# Nanobody mutations against a Chloroflexota Rrf2 family regulator

The target was an Rrf2 family transcriptional regulator from Chloroflexota, and the binder was a nanobody (VHH).

Target sequence: MLMEITRQADYAVRAMVHLGSVPPDTRVSSAAISRAQRVPLPFLTKVIAQLVHAGLVTTSRGMGGGVALTRSPEEISLLDILEAVEGPITLNRCLMRGITCELQNTCAVHDVWAEIQKHIVEELKQVSLAYLVEAQAAKSAGKPFQLPAALMRM

Starting nanobody: QVQLQESGGGLVQAGGSLRLSCTYSGQTDSIYGLGWFRQAPGKERETVATIFTVTGFIQYADAVKGRFTISRDNAKDTVYLEMNSLKPEDTAVYYCASAVLSKYSLSWDNWGQGTQVTVSS

Co-folded model of the target and the binder:
């Protein structure tokens, strides 16, 4: 369905939040992530490969191996995670890289889609993994956590 | 609002040690992170060490791992930076900062005035 987060994106976000929820520089096995986040292991393996390719995680083999973040959760956005598994966010084929629309210089709808897409990308970029980790930890402990002002007005 | 005050800076020889302190006050329930940052002349401000308050997780810049230690004393509303094996390249103004919620991010919005650390060769 258009405008629905894919299964791949959902699983990628779950994996990244889990990795941010362990002490820094900790490696977690794919099996442990699969169990904790209820992501089927074969699917998770594919998602982790995409996250490695995007430079968001590293993997290592053997005892003490596993998956780890490449940088601080503050330096990773929700946009980074989504683009790692979905590619660049686009609302319309005319906005996709490598697509040329002969009418794009005169098409008002094209400009509207471009503007909306820009706002979506900006909002996703503002959501840090550090925020998601801290918010989840507070919620799991039954502690209040201040919601962003935009969500509190909904 | 959170007010932060650094102390403990000074002149020290290479290989030496120094302990920075930062007391914080005000709306301390709004603190989601505490950290030390530094700015050398002509350079951008950079992260040195941070603590996120819900998880307790600590992060260090690669350049200081193994040499610097950040810690927090909740009873005194104070965060510390223990700096060991100091090098001339550690010379900078060191700032204490606190993070608050800003949209869907933790933003370093509250800053102290800074304390100078100078490491001579």
């Amino acid at each position: 369905m258009l405008m629905e987060i894919t299964r791949q994106a959902d699983y990628a976000v779950r994996a990244m939040v889990h990795l941010g929820s362990v002490p820094p520089d900790t490696r977690v096995s794919s099996a442990a992530i699969s169990r904790a986040q209820r992501v089927p292991l074969p699917f998770l393996t594919k998602v982790i490969a995409q996250l490695v390719h995007a430079g968001l995680v590293t993997t290592s083999r053997g005892m003490g191996g596993g998956v780890a973040l490449t940088r601080s959760p503050e330096e990773i956005s929700l946009l980074d995670i989504l683009e790692a598994v979905e590619g660049p966010i686009t609302l319309n084929r005319c906005l996709m890289r490598g697509i040329t629309c002969e009418l794009q210089n005169t098409c008002a709808v094209h400009d509207v889609w471009a503007e909306i897409q820009k706002h979506i990308v900006e909002e996703l970029k503002q959501v840090s993994l550090a925020y998601l980790v801290e918010a989840q930890a507070a919620k799991s402990a039954g502690k209040p956590f201040q919601l962003p002002a935009a969500l509190m007005r909904m | 609002q959170v007010q932060l005050q650094e102390s403990g800076g000074g002149l020290v020889q290479a290989g030496g040690s120094l302990r920075l302190s930062c007391t914080y006050s005000g709306q301390t329930d709004s603190i989601y992170g505490l950290g030390w940052f530094r700015q050398a002349p002509g350079k951008e401000r950079e992260t040195v060490a941070t603590i996120f308050t819900v998880t307790g997780f600590i992060q260090y810049a690669d350049a200081v791992k193994g040499r610097f230690t950040i810690s927090r004393d909740n009873a005194k509303d104070t965060v510390y930076l223990e700096m060991n094996s100091l090098k001339p390249e550690d010379t900078a103004v060191y700032y204490c900062a606190s993070a608050v919620l800003s949209k869907y991010s933790l933003s370093w919005d509250n800053w102290g005035q800074g304390t100078q650390v100078t490491v001579s060769s």

The site joined target residues Gly20 to Asp25 and Ser72 to Glu74 with helices and loops between Glu123 and Leu151, mixing acidic side chains with nonpolar surface. Numbering runs sequentially along each chain and follows no antibody scheme. Every structure and outcome here came from computational prediction, with nothing measured in a lab.

In the starting model, the nanobody's CDR2 reached from target Ser21 across Glu74 to the helix carrying Glu134, while CDR3 gathered around target Tyr131. CDR1 touched target Phe145, and framework Lys65 paired with target Asp25. Each candidate was built on the current lead, initially this design.

## F52L/W108Y

Next to the current lead, the F52L/W108Y candidate was predicted to bind far worse. The binder's Phe52 (CDR2) had rested against target Glu74 and Glu134, and its Trp108 (CDR3) had hydrogen-bonded to that same Glu74. Shrinking both side chains may have loosened this region, but the candidate could not be placed reliably, and neither mutation could be blamed alone.

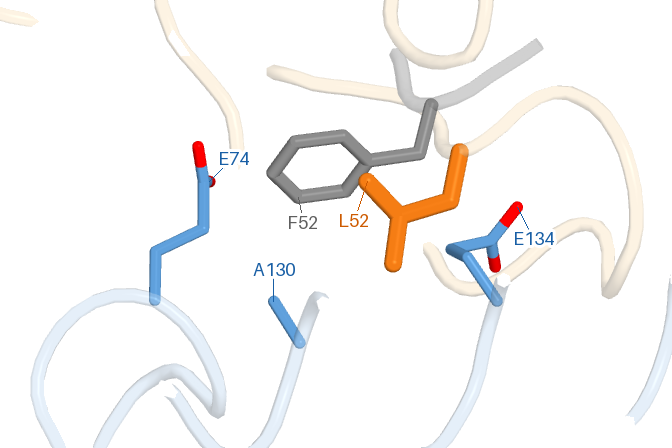
F52L is shown near target Glu74, Ala130 and Glu134, with the old side chain gray, the new one orange and target residues blue. Each close-up shows one of several predicted models, with close polar atoms joined by dashes; the text goes by what most predictions agree on, which may be fewer bonds.

## S30G

The S30G candidate was modelled as a much weaker binder than the current lead. Ser30, in CDR1, had made no lasting contact with the target, and the mutant's position was uncertain, so contacts did not explain the loss. Glycine may have made the loop too flexible.

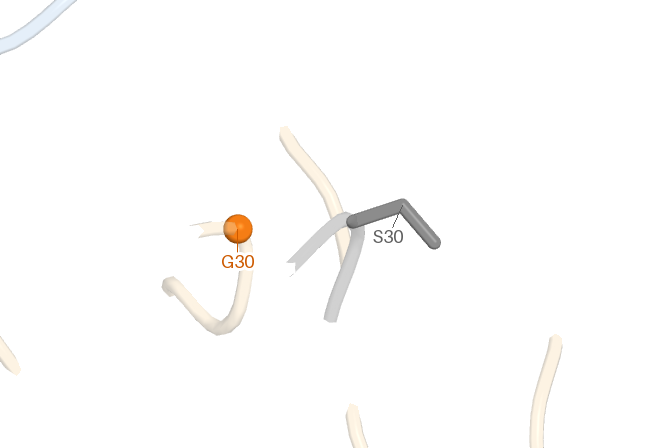
S30G is shown with no target residue close enough to draw.

## Y32K/F57Y

With Y32K/F57Y, predicted affinity fell sharply. Tyr32 in CDR1 had leaned on target Phe145, while Phe57 in CDR2 had covered target Ser21 through Pro24. No dependable pose emerged. Adding a charge and a hydroxyl beside largely nonpolar surfaces could have been costly, though the two effects were not separated.

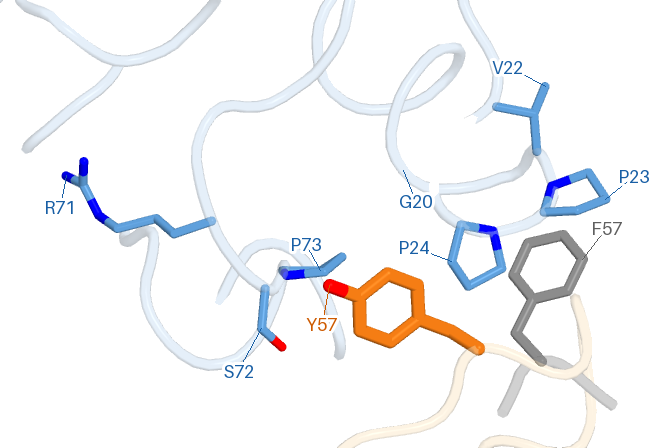
F57Y is shown among target residues including Val22, Pro23, Pro24 and Pro73.

## K103R

Compared with the current lead, the K103R candidate was expected to bind worse. Lys103 in CDR3 had formed a salt bridge with target Glu123. Arginine kept the positive charge, yet the model settled on no clear arrangement, suggesting that the size or shape of the charged group also mattered.

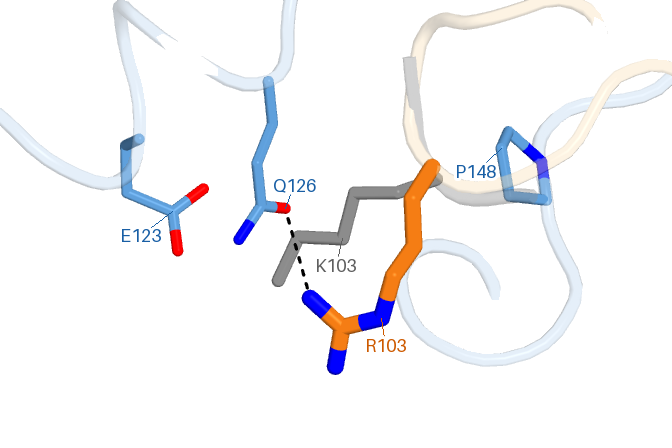
K103R is shown beside target Glu123, Gln126 and Pro148.

## Y104L

Y104L gave a much weaker predicted binder than the current lead. Tyr104 in CDR3 had nestled against target Val127, Tyr131 and Pro148, with a backbone-to-backbone hydrogen bond to target Ser128. The new complex was too uncertain to read, but branched leucine was plausibly a poor substitute for a broad, flat ring.

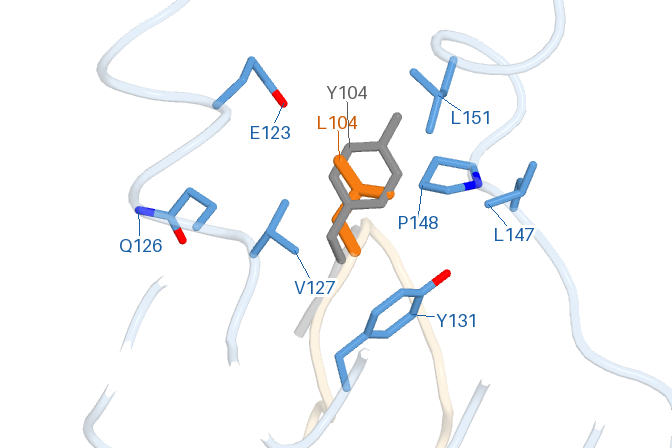
Y104L is shown among target residues including Val127, Tyr131, Pro148 and Leu151.

## L101Q/Y104F

With L101Q/Y104F, predicted affinity improved, and this candidate became the current lead. In CDR3, Gln101 kept leucine's contacts with target Tyr131, Phe145 and Gln146 and added a hydrogen bond to the Gln146 backbone, which a leucine side chain cannot make. The binder's Phe104 retained tyrosine's packing and backbone bond while also reaching target Leu151. Nearby, binder Leu106 came to rest on target Tyr131.

The added hydrogen bond, a less polar ring in a nonpolar patch, or both could have accounted for the gain.

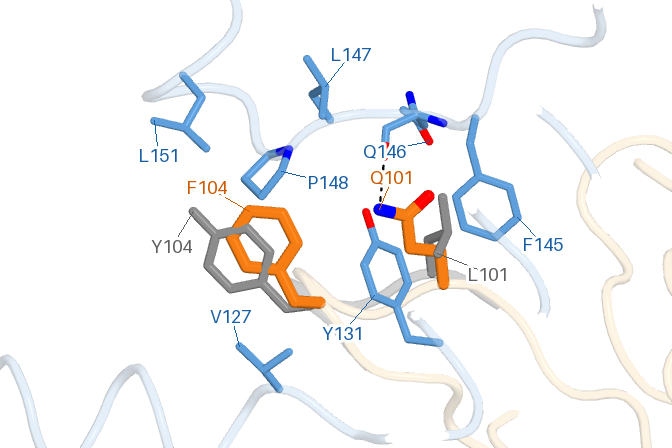
L101Q/Y104F is shown with target residues including Tyr131, Phe145, Gln146 and Leu151.

## F57S/F104Y

Next to the current lead, the F57S/F104Y candidate was computed to bind worse. The binder's small, polar Ser57 lost the hold that phenylalanine had on target Ser21 through Pro24. Its restored Tyr104 made the same contacts as Phe104, although binder Leu106 no longer lay against target Tyr131. Lost CDR2 packing was a plausible cause, but the returning hydroxyl could also have contributed.

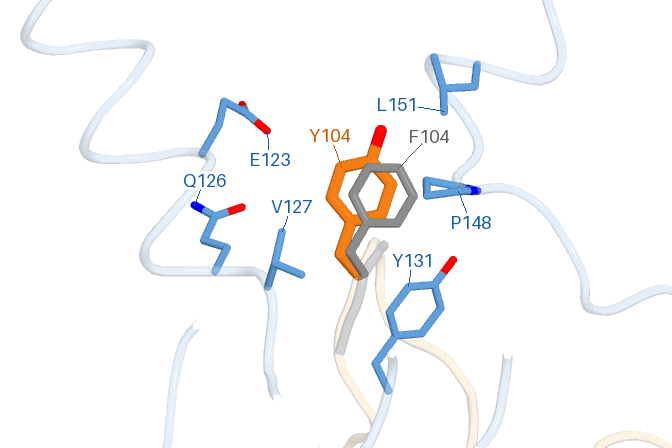
F104Y is shown with target residues including Val127, Tyr131, Pro148 and Leu151.

## F52L/K103M

The F52L/K103M candidate was a far weaker predicted binder than the current lead. It removed the CDR2 ring beside target Glu74 and Glu134, along with the CDR3 lysine that paired with target Glu123 and touched Pro148. Methionine approaches lysine in length but cannot form a salt bridge. Either loss could have mattered, and no trustworthy pose was obtained.

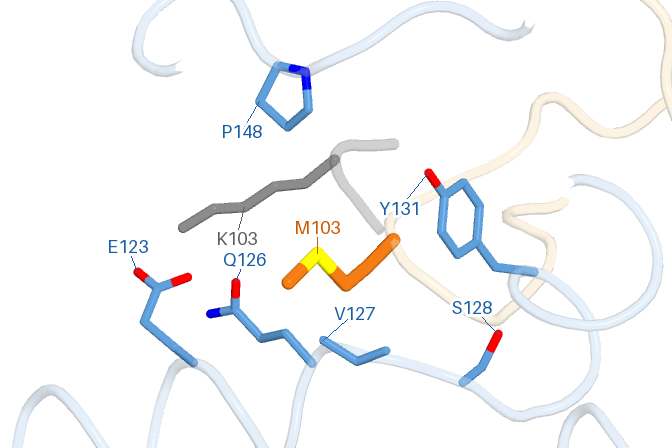
K103M, laid onto the earlier design's pose, is shown near target residues including Glu123, Gln126 and Pro148.

## K103S

With K103S, computed affinity dropped steeply. Where the binder's lysine had bridged to target Glu123 and pressed against Pro148, serine only grazed target Tyr131 and Pro148. As a single mutation, it pointed directly to the value of Lys103, probably for both its reach and its charge.

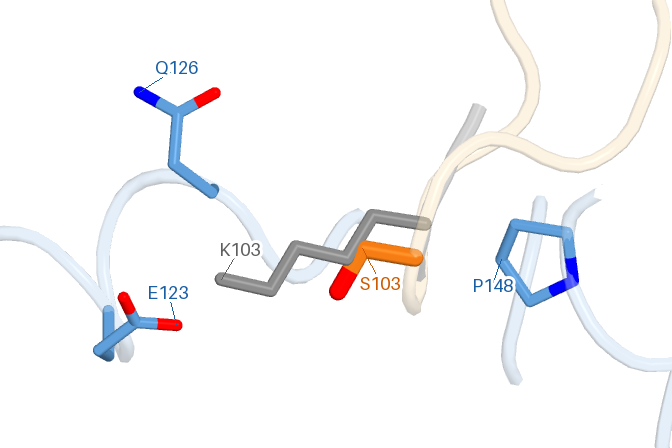
K103S is shown beside target Glu123, Gln126 and Pro148.

## F52H/S105H

Against the current lead, the F52H/S105H candidate was predicted to bind much worse. The binder's Phe52 had lain across target Glu74 and Glu134, whereas Ser105 in CDR3 had only brushed target Gln126, Ser128 and Tyr131. The mutant's placement was unresolved. A smaller, more polar ring at position 52 or crowding at position 105 may have been responsible.

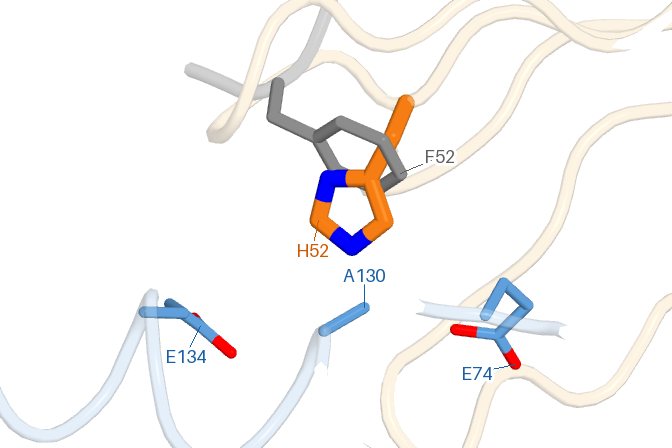
F52H is shown near target Glu74, Ala130 and Glu134.

## F52L/I58T

The F52L/I58T candidate was modelled as a far weaker binder than the current lead. In CDR2, Leu52 still met target Glu134 but lost phenylalanine's contact with Glu74. Binder position 58 only skimmed target Pro24 with either side chain. The contacts thus implicated position 52, although threonine could have disturbed the nanobody's own structure.

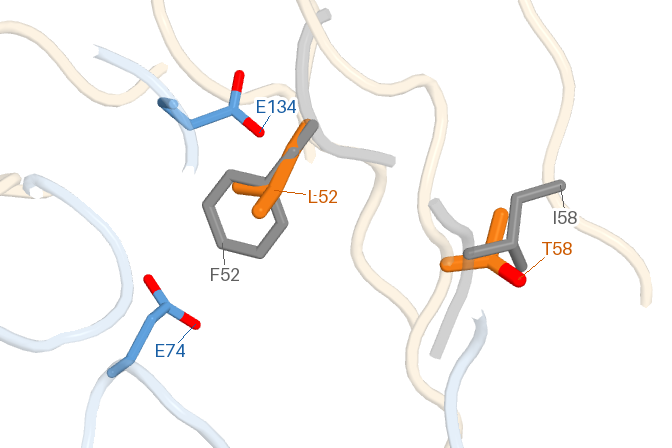
F52L/I58T is shown with target Glu74 and Glu134.

## T53S/Q101L

With T53S/Q101L, expected affinity worsened greatly. Thr53 in CDR2 had scarcely reached target Glu134, while binder Gln101 had contacted target Tyr131, Phe145 and Gln146. No reliable pose was found. Returning to leucine removed the amide that bonded to the target's Gln146 backbone, consistent with that bond being useful, but an effect of T53S on loop shape could not be excluded.

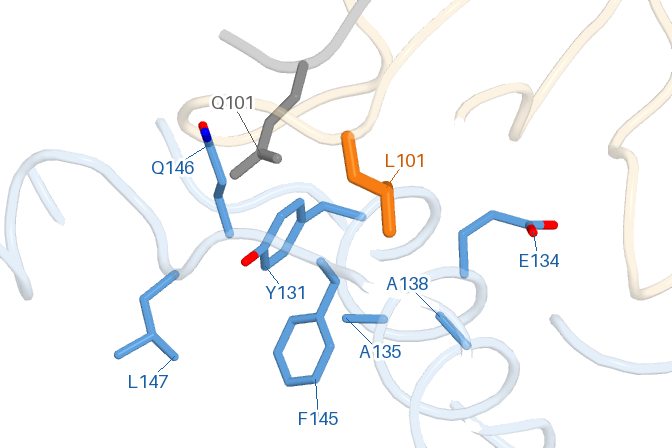
Q101L is shown among target residues including Tyr131, Phe145 and Gln146.

## T55D/S105K

Relative to the current lead, the T55D/S105K candidate was computed to bind far worse. Thr55 in CDR2 had held target Glu134 through packing and both backbone and side-chain hydrogen bonds, so aspartate probably brought two negative charges together. Lysine also added bulk at binder position 105, previously in only glancing contact. The complex was too uncertain to distinguish these explanations.

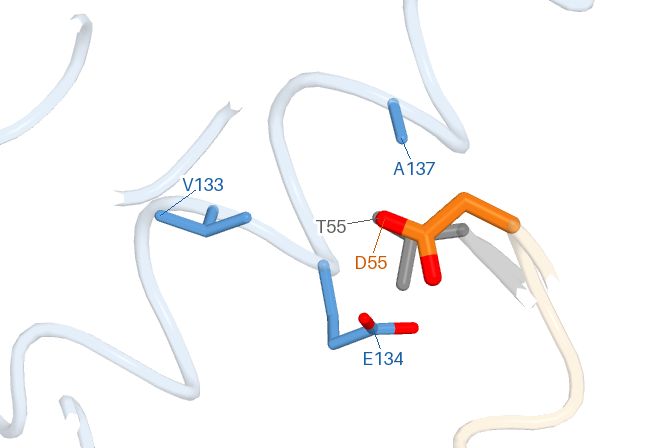
T55D, laid onto the earlier design's pose, is shown beside target Val133, Glu134 and Ala137.

## F57L

The F57L candidate was a stronger predicted binder than the current lead and replaced it. Leu57 in CDR2 kept contact with target Ser21, Val22 and Pro23 while giving up Pro24. No new contact explained the gain, but a compact hydrophobic side chain may have fitted this surface more comfortably than a ring.

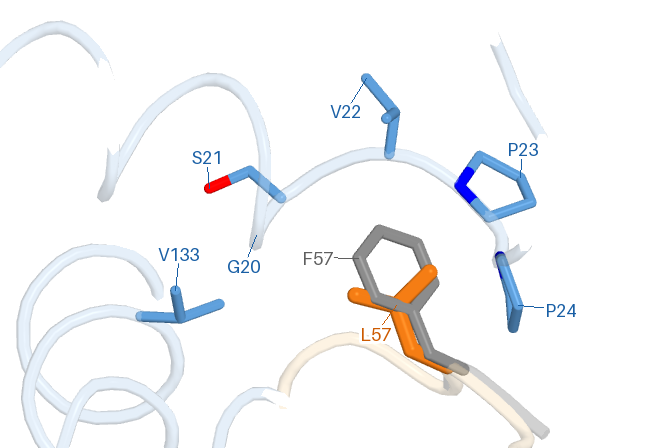
F57L is shown with target residues including Ser21, Val22, Pro23 and Pro24.

## F104M

With F104M, predicted affinity fell far below that of the current lead. The binder's Met104 touched target Val127, Tyr131 and Pro148, as phenylalanine had, but neighbouring Lys103 lost its salt bridge to target Glu123. The rigid ring may therefore have helped position CDR3 as well as cover the patch.

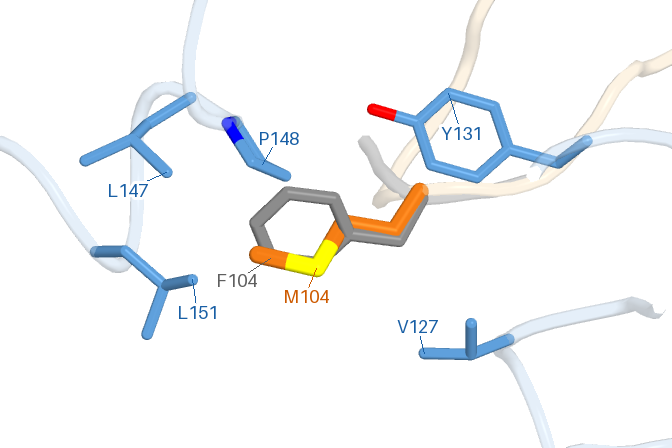
F104M is shown near target Val127, Tyr131, Leu147, Pro148 and Leu151.

## F57L/L101Q/Y104F and the target's preferences

The best design overall carried F57L/L101Q/Y104F. It was predicted to bind far better than the starting nanobody, with moderate confidence in the modelled interface.

Final nanobody: QVQLQESGGGLVQAGGSLRLSCTYSGQTDSIYGLGWFRQAPGKERETVATIFTVTGLIQYADAVKGRFTISRDNAKDTVYLEMNSLKPEDTAVYYCASAVQSKFSLSWDNWGQGTQVTVSS

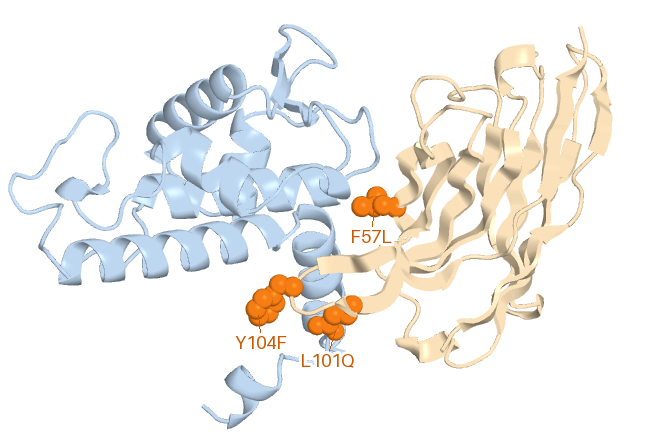
The whole final complex is shown with the target pale blue, the binder pale orange and the F57L/L101Q/Y104F side chains as orange spheres.

In CDR3, the predictions favored glutamine at position 101 to bond with the target's Gln146 backbone, lysine at 103 to pair with target Glu123, and an aromatic ring at 104 against target Val127, Tyr131 and Pro148. In CDR2, they favored leucine at 57 beside target Val22 and Pro23. They also supported keeping binder Phe52 and Thr55 against target Glu134, although those positions were changed only in double mutants. The rest of the interface included binder Tyr32 on target Phe145, Val54 on target Ala137 and Ala138, Lys65 with target Asp25, Leu106 on target Tyr131, and Trp108 with target Glu74.

Single mutations of the binder argued against glycine at 30, arginine or serine at 103, and leucine or methionine at 104. With less certainty, the paired mutations argued against smaller side chains at 52, an acid at 55 and polar replacements at 57. Overall, the predictions favored hydrogen-bond donors and lysines facing this target's acidic residues, with closely fitting hydrophobic side chains on the surfaces between them.